Target, bacterial peptide deformylase: MAVRFIREDGDEILRKVSKKVDVIDERIKTLLDDMAETMYAANGVGLAAPQVGVLKRVVVIDVGDGLMELINPEIVEQEGEQIDIEGCLSIPGVAGEVKRPARVVVEALNREGEKITVEGKELLAVALCHEIDHLDGILFTDKVIRFIDEDEMERRRENKRRNKIRQNKG

Starting nanobody, numbered sequentially rather than by an antibody scheme: QVQLVESGGGLVQPGGSLRLSCAASRSLLRFLEVGWYRQAPGKERESVASHFIRKKPTYADSVKGRFTISRDNAKNTVYLQMNSLKPEDTAVYYCTTRYAYAPFLSWGQGTQVTVSS

Predicted complex (target, then binder):
Amino acid sequence: MAVRFIREDGDEILRKVSKKVDVIDERIKTLLDDMAETMYAANGVGLAAPQVGVLKRVVVIDVGDGLMELINPEIVEQEGEQIDIEGCLSIPGVAGEVKRPARVVVEALNREGEKITVEGKELLAVALCHEIDHLDGILFTDKVIRFIDEDEMERRRENKRRNKIRQNKG
Amino acid sequence: QVQLVESGGGLVQPGGSLRLSCAASRSLLRFLEVGWYRQAPGKERESVASHFIRKKPTYADSVKGRFTISRDNAKNTVYLQMNSLKPEDTAVYYCTTRYAYAPFLSWGQGTQVTVSS
């Protein structure tokens, strides 16, 4: 189990389409373990294999309910809409509002090759869509409806610091 | 964006207790982290308690054993139980959250806690 290097925007691998896993062997199981360790070390809620330089249809997700490992995931149902703030470990310093389905159903294989079905709502729906998009070379920035830029975030921090200084003078 | 509204502050004698509440306008399940910061007169804002969704709560050394962060996901509410309060705990207390994918914290307006004899 090892932390892997996260590829960042500008790396062409992030735009390639990942290939299906035909055989779940020890290399795929090691990839799953490494991706989970990499995701946790970066305080992320999801990671897709292209982000660690591997063009396989593999994602890991943990939105607080435990580690979810998905091999060859496909969205087979989607319903409704939600807007949430997204960022990406591969695009540091960038965040934006993205519209996603409110509910998705994903079919995949687990690490033992067993078929599983996952229903995602709220954050899990966002994470499923975000990570599966990576497998098709799609970044969240392609779908942003409103960016939240770095200068705006710094202004928010500075305004709070300025308010503290003003309180000291009162 | 999320709106955070703190309540439960006030004046209390040393050794007393208060429970702060923070109502969030969105489900707490959207956040990687919830937390509490405070700012005393003449001091920098400091983290008091933090709870990442996959980790045990962490606390500033000055409040360990006295303060407890918790949450009620059904009510979209974050709590700070403050026991054995000291004059040094006097500050404005801010509720914070961070969206799972966002690189910044969202902040409430704050609630005043004053500990004086």

All structures and binding outcomes below were computed, and none was measured.

## Mutant 1

After R30->Y, F52->I, R54->Y and A100->G, predicted affinity was higher than for the starting design. In CDR1, R30 had formed a salt bridge with target D84 and a hydrogen bond with target Q82; Y30 instead lay against target V63, E122 and L123. In CDR2, I52 fitted more closely against target N43. Y54 kept the arginine's packing with target Y40 and D62 and its bond to the G44 backbone, lost the bond to the D62 backbone, and added contact with N43. In CDR3, G100 largely withdrew from target V45 and L123.

The pose shifted, and broader packing may have outweighed the lost polar contacts. All four substitutions were carried forward as the baseline.

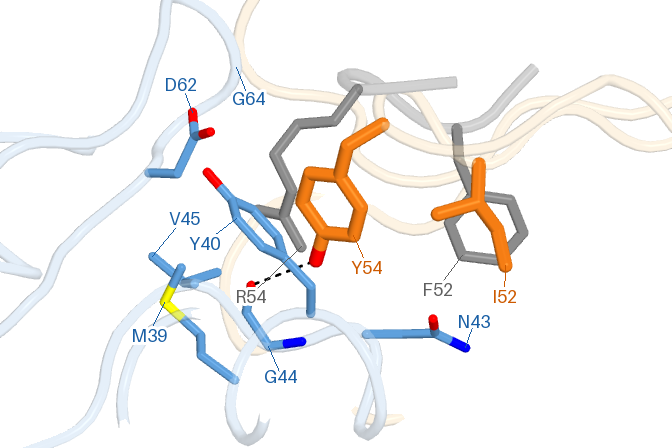
R54->Y and F52->I near target Y40, N43, G44 and D62, with old side chains gray, new ones orange and target residues blue. Here and below, any dashes link polar atoms that lie close in one sampled model; the discussion ignores those that don't recur across predictions.

## Mutant 2

Of the baseline and the L32->S, T58->E mutant, the better predicted binder was the mutant. L32 had rested on target V45, which the smaller serine only grazed, and E58 merely brushed target Q167. The binder resettled, moving its L29 onto target E122, I53 onto target V63 and Y54 onto target G44. Less bulk at position 32 may have allowed this. Both substitutions were kept.

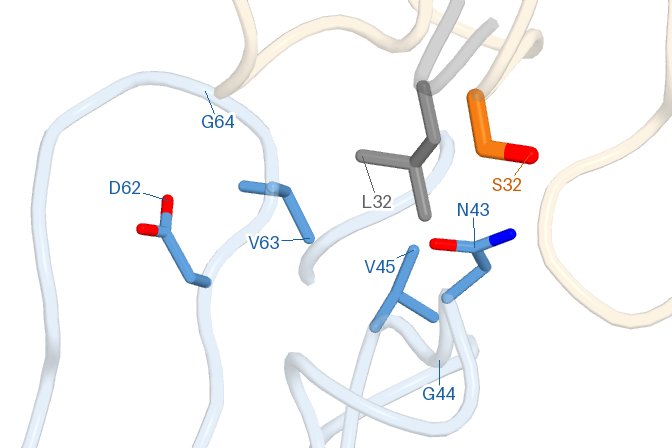
L32->S near target N43, V45 and V63.

## Mutant 3

Versus the baseline, Y54->F, Y101->G, A102->F and F104->L were predicted to bind far worse. No reliable complex emerged. Y101 had filled a target pocket lined by V45, L123, V126, A127 and H130, hydrogen-bonding to E131 and the G87 backbone. Glycine would leave that pocket empty, a plausible cause, though the other substitutions may have contributed. The baseline stood.

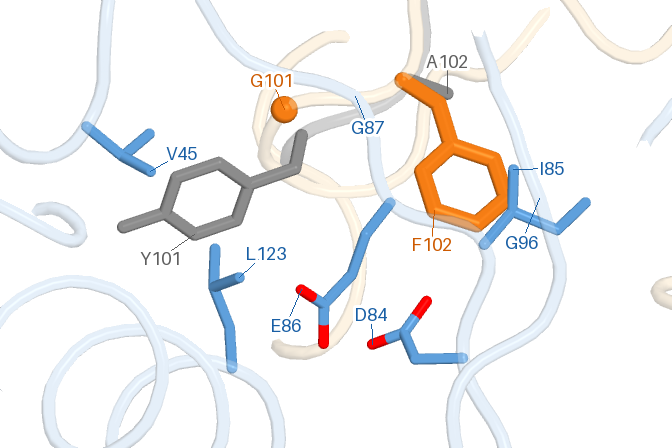
Y101->G and A102->F laid onto the baseline pose, near target V45, I85 and G87.

## Mutant 4

Y30->K, I53->N, Y54->L and R98->N were together a strongly affinity-reducing change in the prediction. The mutant could not be placed with confidence and was dropped. I53 had covered target V63 and G64, beside the patch held by the binder's Y54, so a polar asparagine and the loss of the ring probably weakened CDR2 packing.

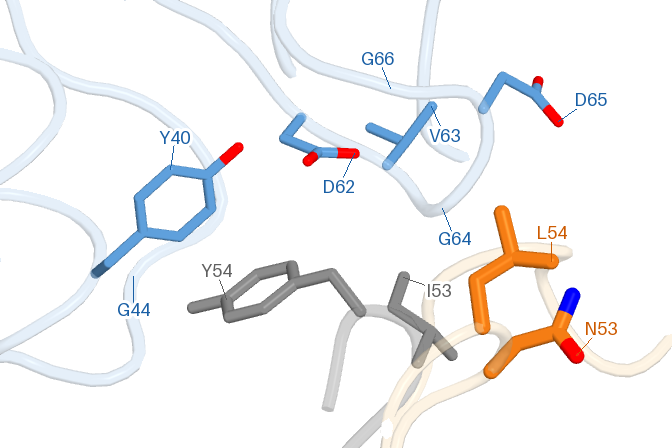
Y54->L and I53->N laid onto the baseline pose, near target Y40, D62, V63 and G64.

## Mutant 5

After Y30->D and Y54->R, computed affinity was far lower, with no dependable pose. Y30 had leaned on target E122, where an aspartate would risk charge repulsion. Arginine at 54 had been accommodated in the starting design, so it was not clearly the cause. Neither substitution was kept.

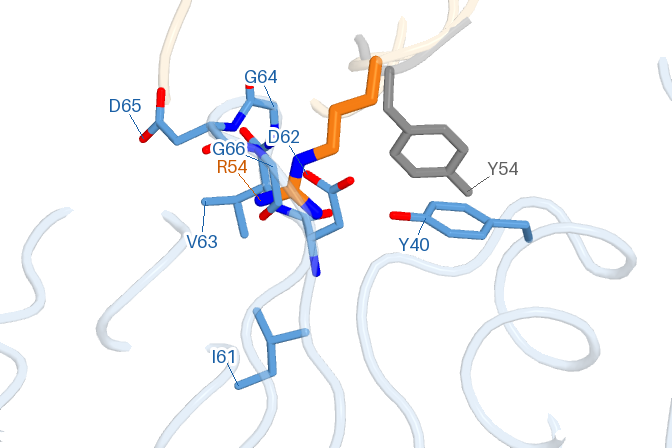
Y54->R laid onto the baseline pose, near target Y40 and D62.

## Mutant 6

Between the baseline and the Y54->V, G100->E mutant, the prediction strongly favored the baseline, which was retained. The mutant's placement was uncertain. Valine was probably too short to span target Y40, N43 and D62, while glutamate put bulk and charge beside the hydrophobic target residues V45 and L123.

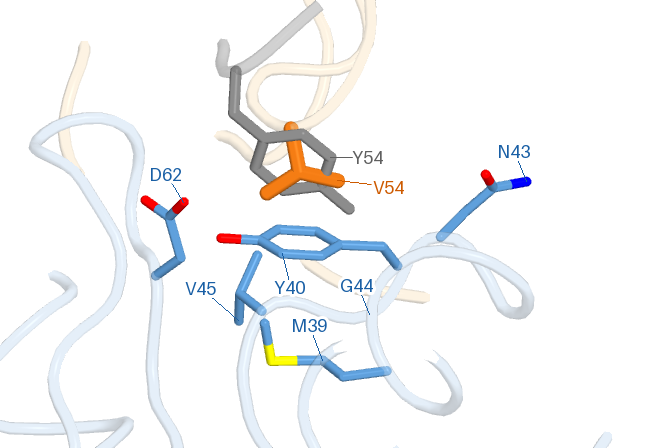
Y54->V near target Y40, N43 and D62.

## Mutant 7

Against the baseline, Y30->A, S50->G, A102->S and F104->Y bound far worse in the model. A30 retained little contact with target E122, and in the shifted pose the binder's L29 also left it. Y104 traded target I85 and I148 for A95, while position 50 still made no steady contact. S102 gained a backbone hydrogen bond with target I85, apparently too little to repay the lost packing. The mutant was discarded.

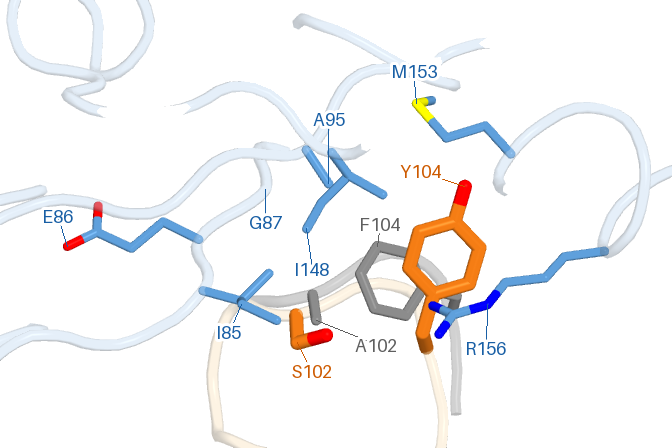
F104->Y and A102->S near target I85, A95, I148 and M153.

## Mutant 8

G100->R with Y101->E was modelled as a large loss of affinity. R100 took over part of the binder's Y101 site, touching target V45, L123 and H130, bonding to the G87 backbone and forming a salt bridge with E131. E101 moved toward target G44 and L89, and the binder's A102 and F104 both left target I85. Even with a salt bridge, arginine seemed a poor replacement for a ring in this pocket. The baseline was unchanged.

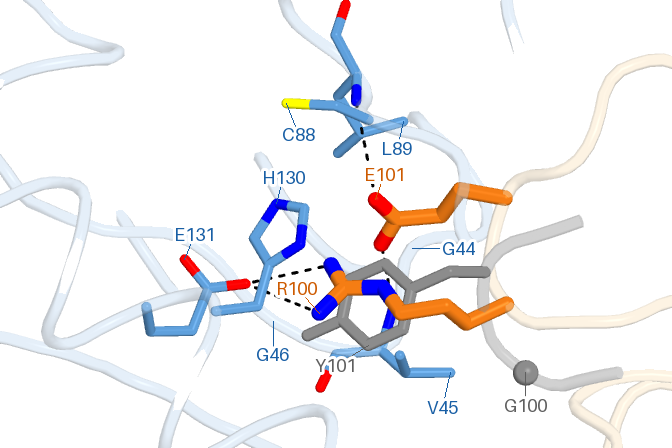
Y101->E and G100->R near target V45, L89, H130 and E131.

## Mutant 9

After Y54->G, R98->V, P103->K and L105->F, expected affinity fell sharply, and no convincing pose was found. Glycine removed the ring that had covered target Y40 and N43. Lysine replaced a proline that had sat on target A95 and may have stiffened CDR3. R98 and L105 had made little direct contact. Nothing was carried forward.

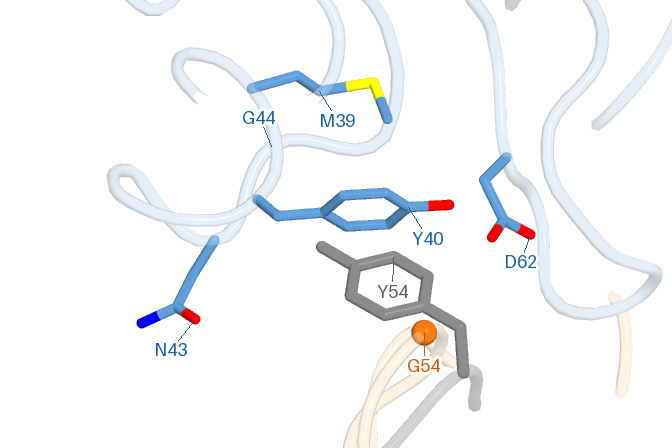
Y54->G near target Y40, N43 and G44.

## Mutant 10

Of the baseline and the R98->Y, P103->V mutant, the baseline was by far the better predicted binder and was kept. The mutant had no trustworthy pose. P103 had touched only target A95 and R98 had no steady partner, so contacts did not explain so large a loss; an altered CDR3 shape was one possibility.

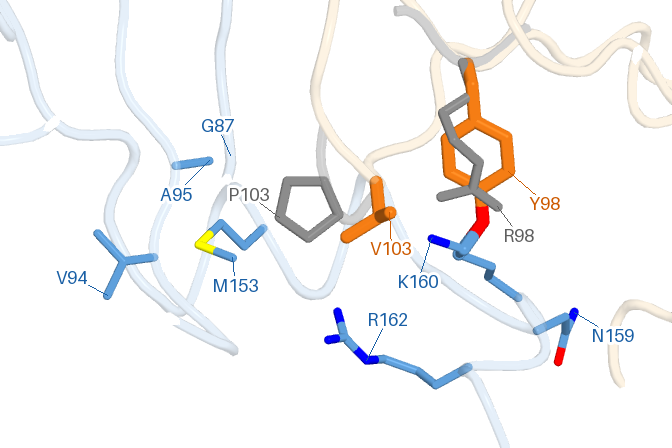
P103->V and R98->Y, with target V94, A95 and K160.

## Mutant 11

Versus the baseline, F31->V with F104->Y was predicted to bind worse. V31 lost a faint contact with target L123. Y104 gained a hydrogen bond to target R156 and contact with A95, but left I148. As the pose moved, the binder's Y30 bonded to target Q82, while Y101 lost target L123 and A102 lost target I85. New hydrogen bonds apparently did not offset lost hydrophobic packing, and the pair was dropped.

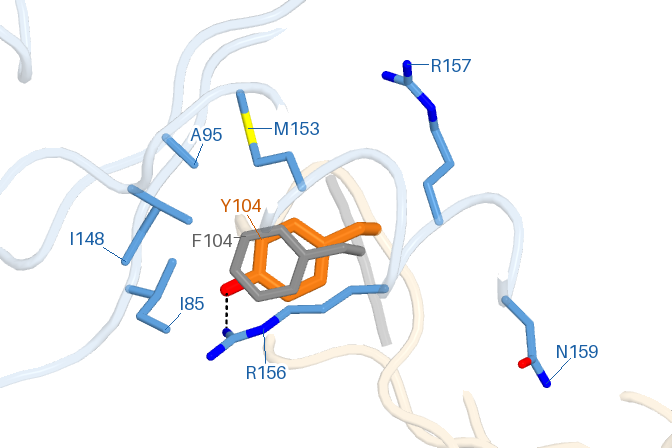
F104->Y near target I85, I148, M153 and R156.

## Mutant 12

Y54->L, G100->L, Y101->K and A102->I greatly reduced modelled affinity. The complex was left unresolved. Both tyrosines that had made extensive contacts were gone, lysine probably suited the largely nonpolar pocket poorly, and its enlarged neighbors may have crowded target V45 and I85. The baseline stood.

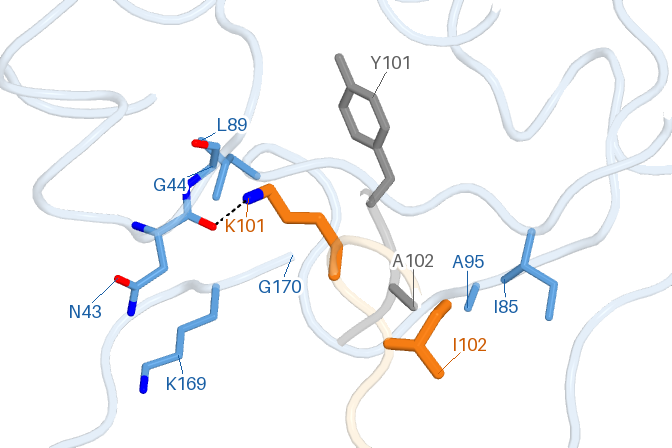
Y101->K and A102->I, with target G44, I85, L89 and A95.

## Mutant 13

After L29->N and I53->Y, predicted affinity was higher. L29 had simply rested against target E122. The similarly sized but polar N29 kept that packing, hydrogen-bonded to the glutamate and made a backbone-to-backbone bond with target L123. The binder's S27 also regained a bond to target E122 that had been lost in mutant 1. Y53 only skimmed target V63 and G64, so the CDR1 network seemed the likelier source of the gain, though neither substitution was tested alone. Both joined the baseline.

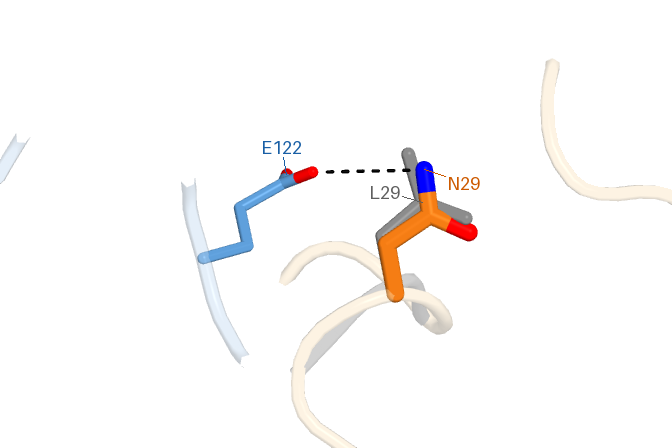
L29->N beside target E122.

## Mutant 14

Between the baseline and the N29->S, Y53->I, Y54->N, A102->S mutant, the baseline was the much better computed binder. S29 held target E122 but lost the backbone bond to L123. N54 gained a bond to the target D62 backbone but stopped packing against N43 and G44. I53 recovered target V63 and G64, and S102 bonded to the backbone of target I85, which the binder's Y99 released. The losses apparently dominated, and the mutant was set aside.

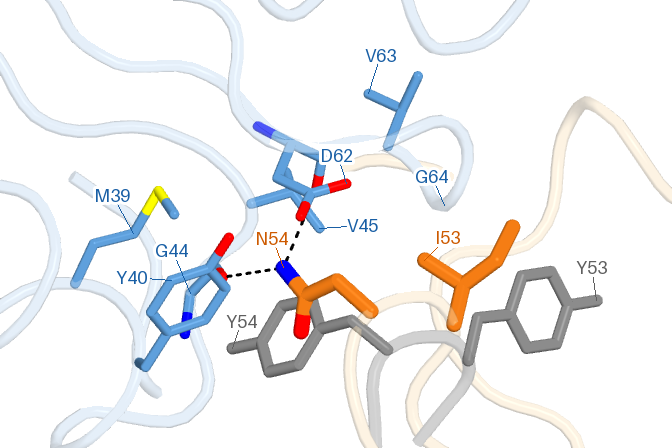
Y54->N and Y53->I near target Y40, G44, D62 and V63.

## Mutant 15

Relative to the baseline, S32->F, Y54->R, K55->R and Y101->W were expected to bind far worse. No credible pose remained. Tryptophan is larger than tyrosine and lacks its hydroxyl, so it may have fitted poorly near target E131. The other substitutions added bulk by target V45 and replaced residues that had engaged target N43. None was kept.

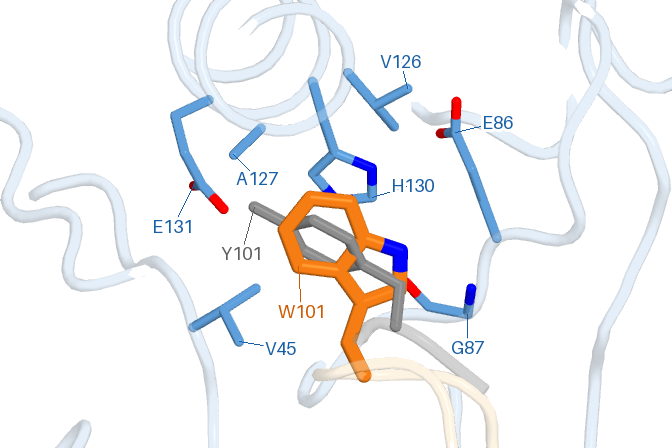
Y101->W near target V45, H130 and E131.

## Mutant 16

S32->L with Y54->K was predicted to be strongly affinity-reducing. L32 regained target V45, but K54 kept only target Y40 from the tyrosine's patch. The pose shifted, costing the binder's S27 its bond to target E122 and N29 its bond to target L123. Both CDR1 and CDR2 appeared to loosen, and the baseline stood.

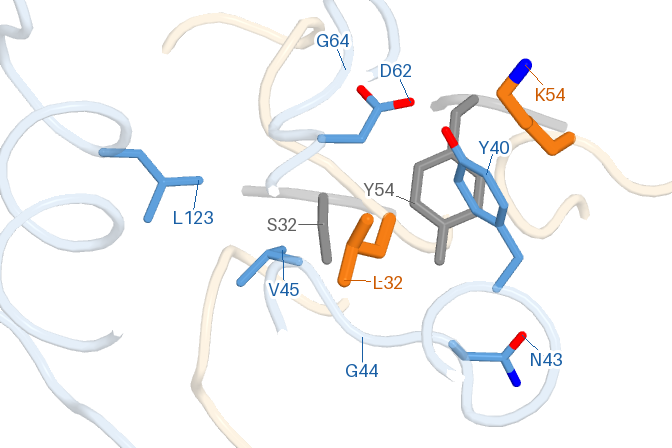
Y54->K and S32->L near target Y40, N43, V45 and D62.

## Final design

The best design was mutant 13, predicted to bind far better than the start: QVQLVESGGGLVQPGGSLRLSCAASRSLNYFSEVGWYRQAPGKERESVASHIYYKKPEYADSVKGRFTISRDNAKNTVYLQMNSLKPEDTAVYYCTTRYGYAPFLSWGQGTQVTVSS

It carried L29->N, R30->Y, L32->S, F52->I, I53->Y, R54->Y, T58->E and A100->G.

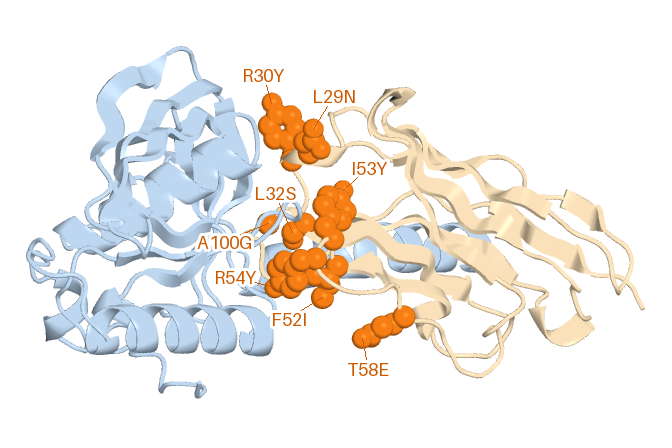
The whole final complex, with the target pale blue, the binder pale orange and side chains that differ from the start as orange spheres.

Because substitutions always came in groups, preferences at single positions remained inferences. The predictions favored aromatic anchors on the binder: Y101 in the pocket by target H130 and E131, Y54 across target Y40, N43, G44 and D62, and F104 against target I85, I148 and M153. They also favored the hydrogen-bonding S27 and N29, with Y30 alongside, around target E122; I52 and K55 at target N43; and small residues at binder positions 32, 100 and 102. They disfavored replacing the anchors, even with other aromatics, adding bulk or charge at 100, changing R98 and P103 together, and trading hydrophobic packing for extra hydrogen bonds.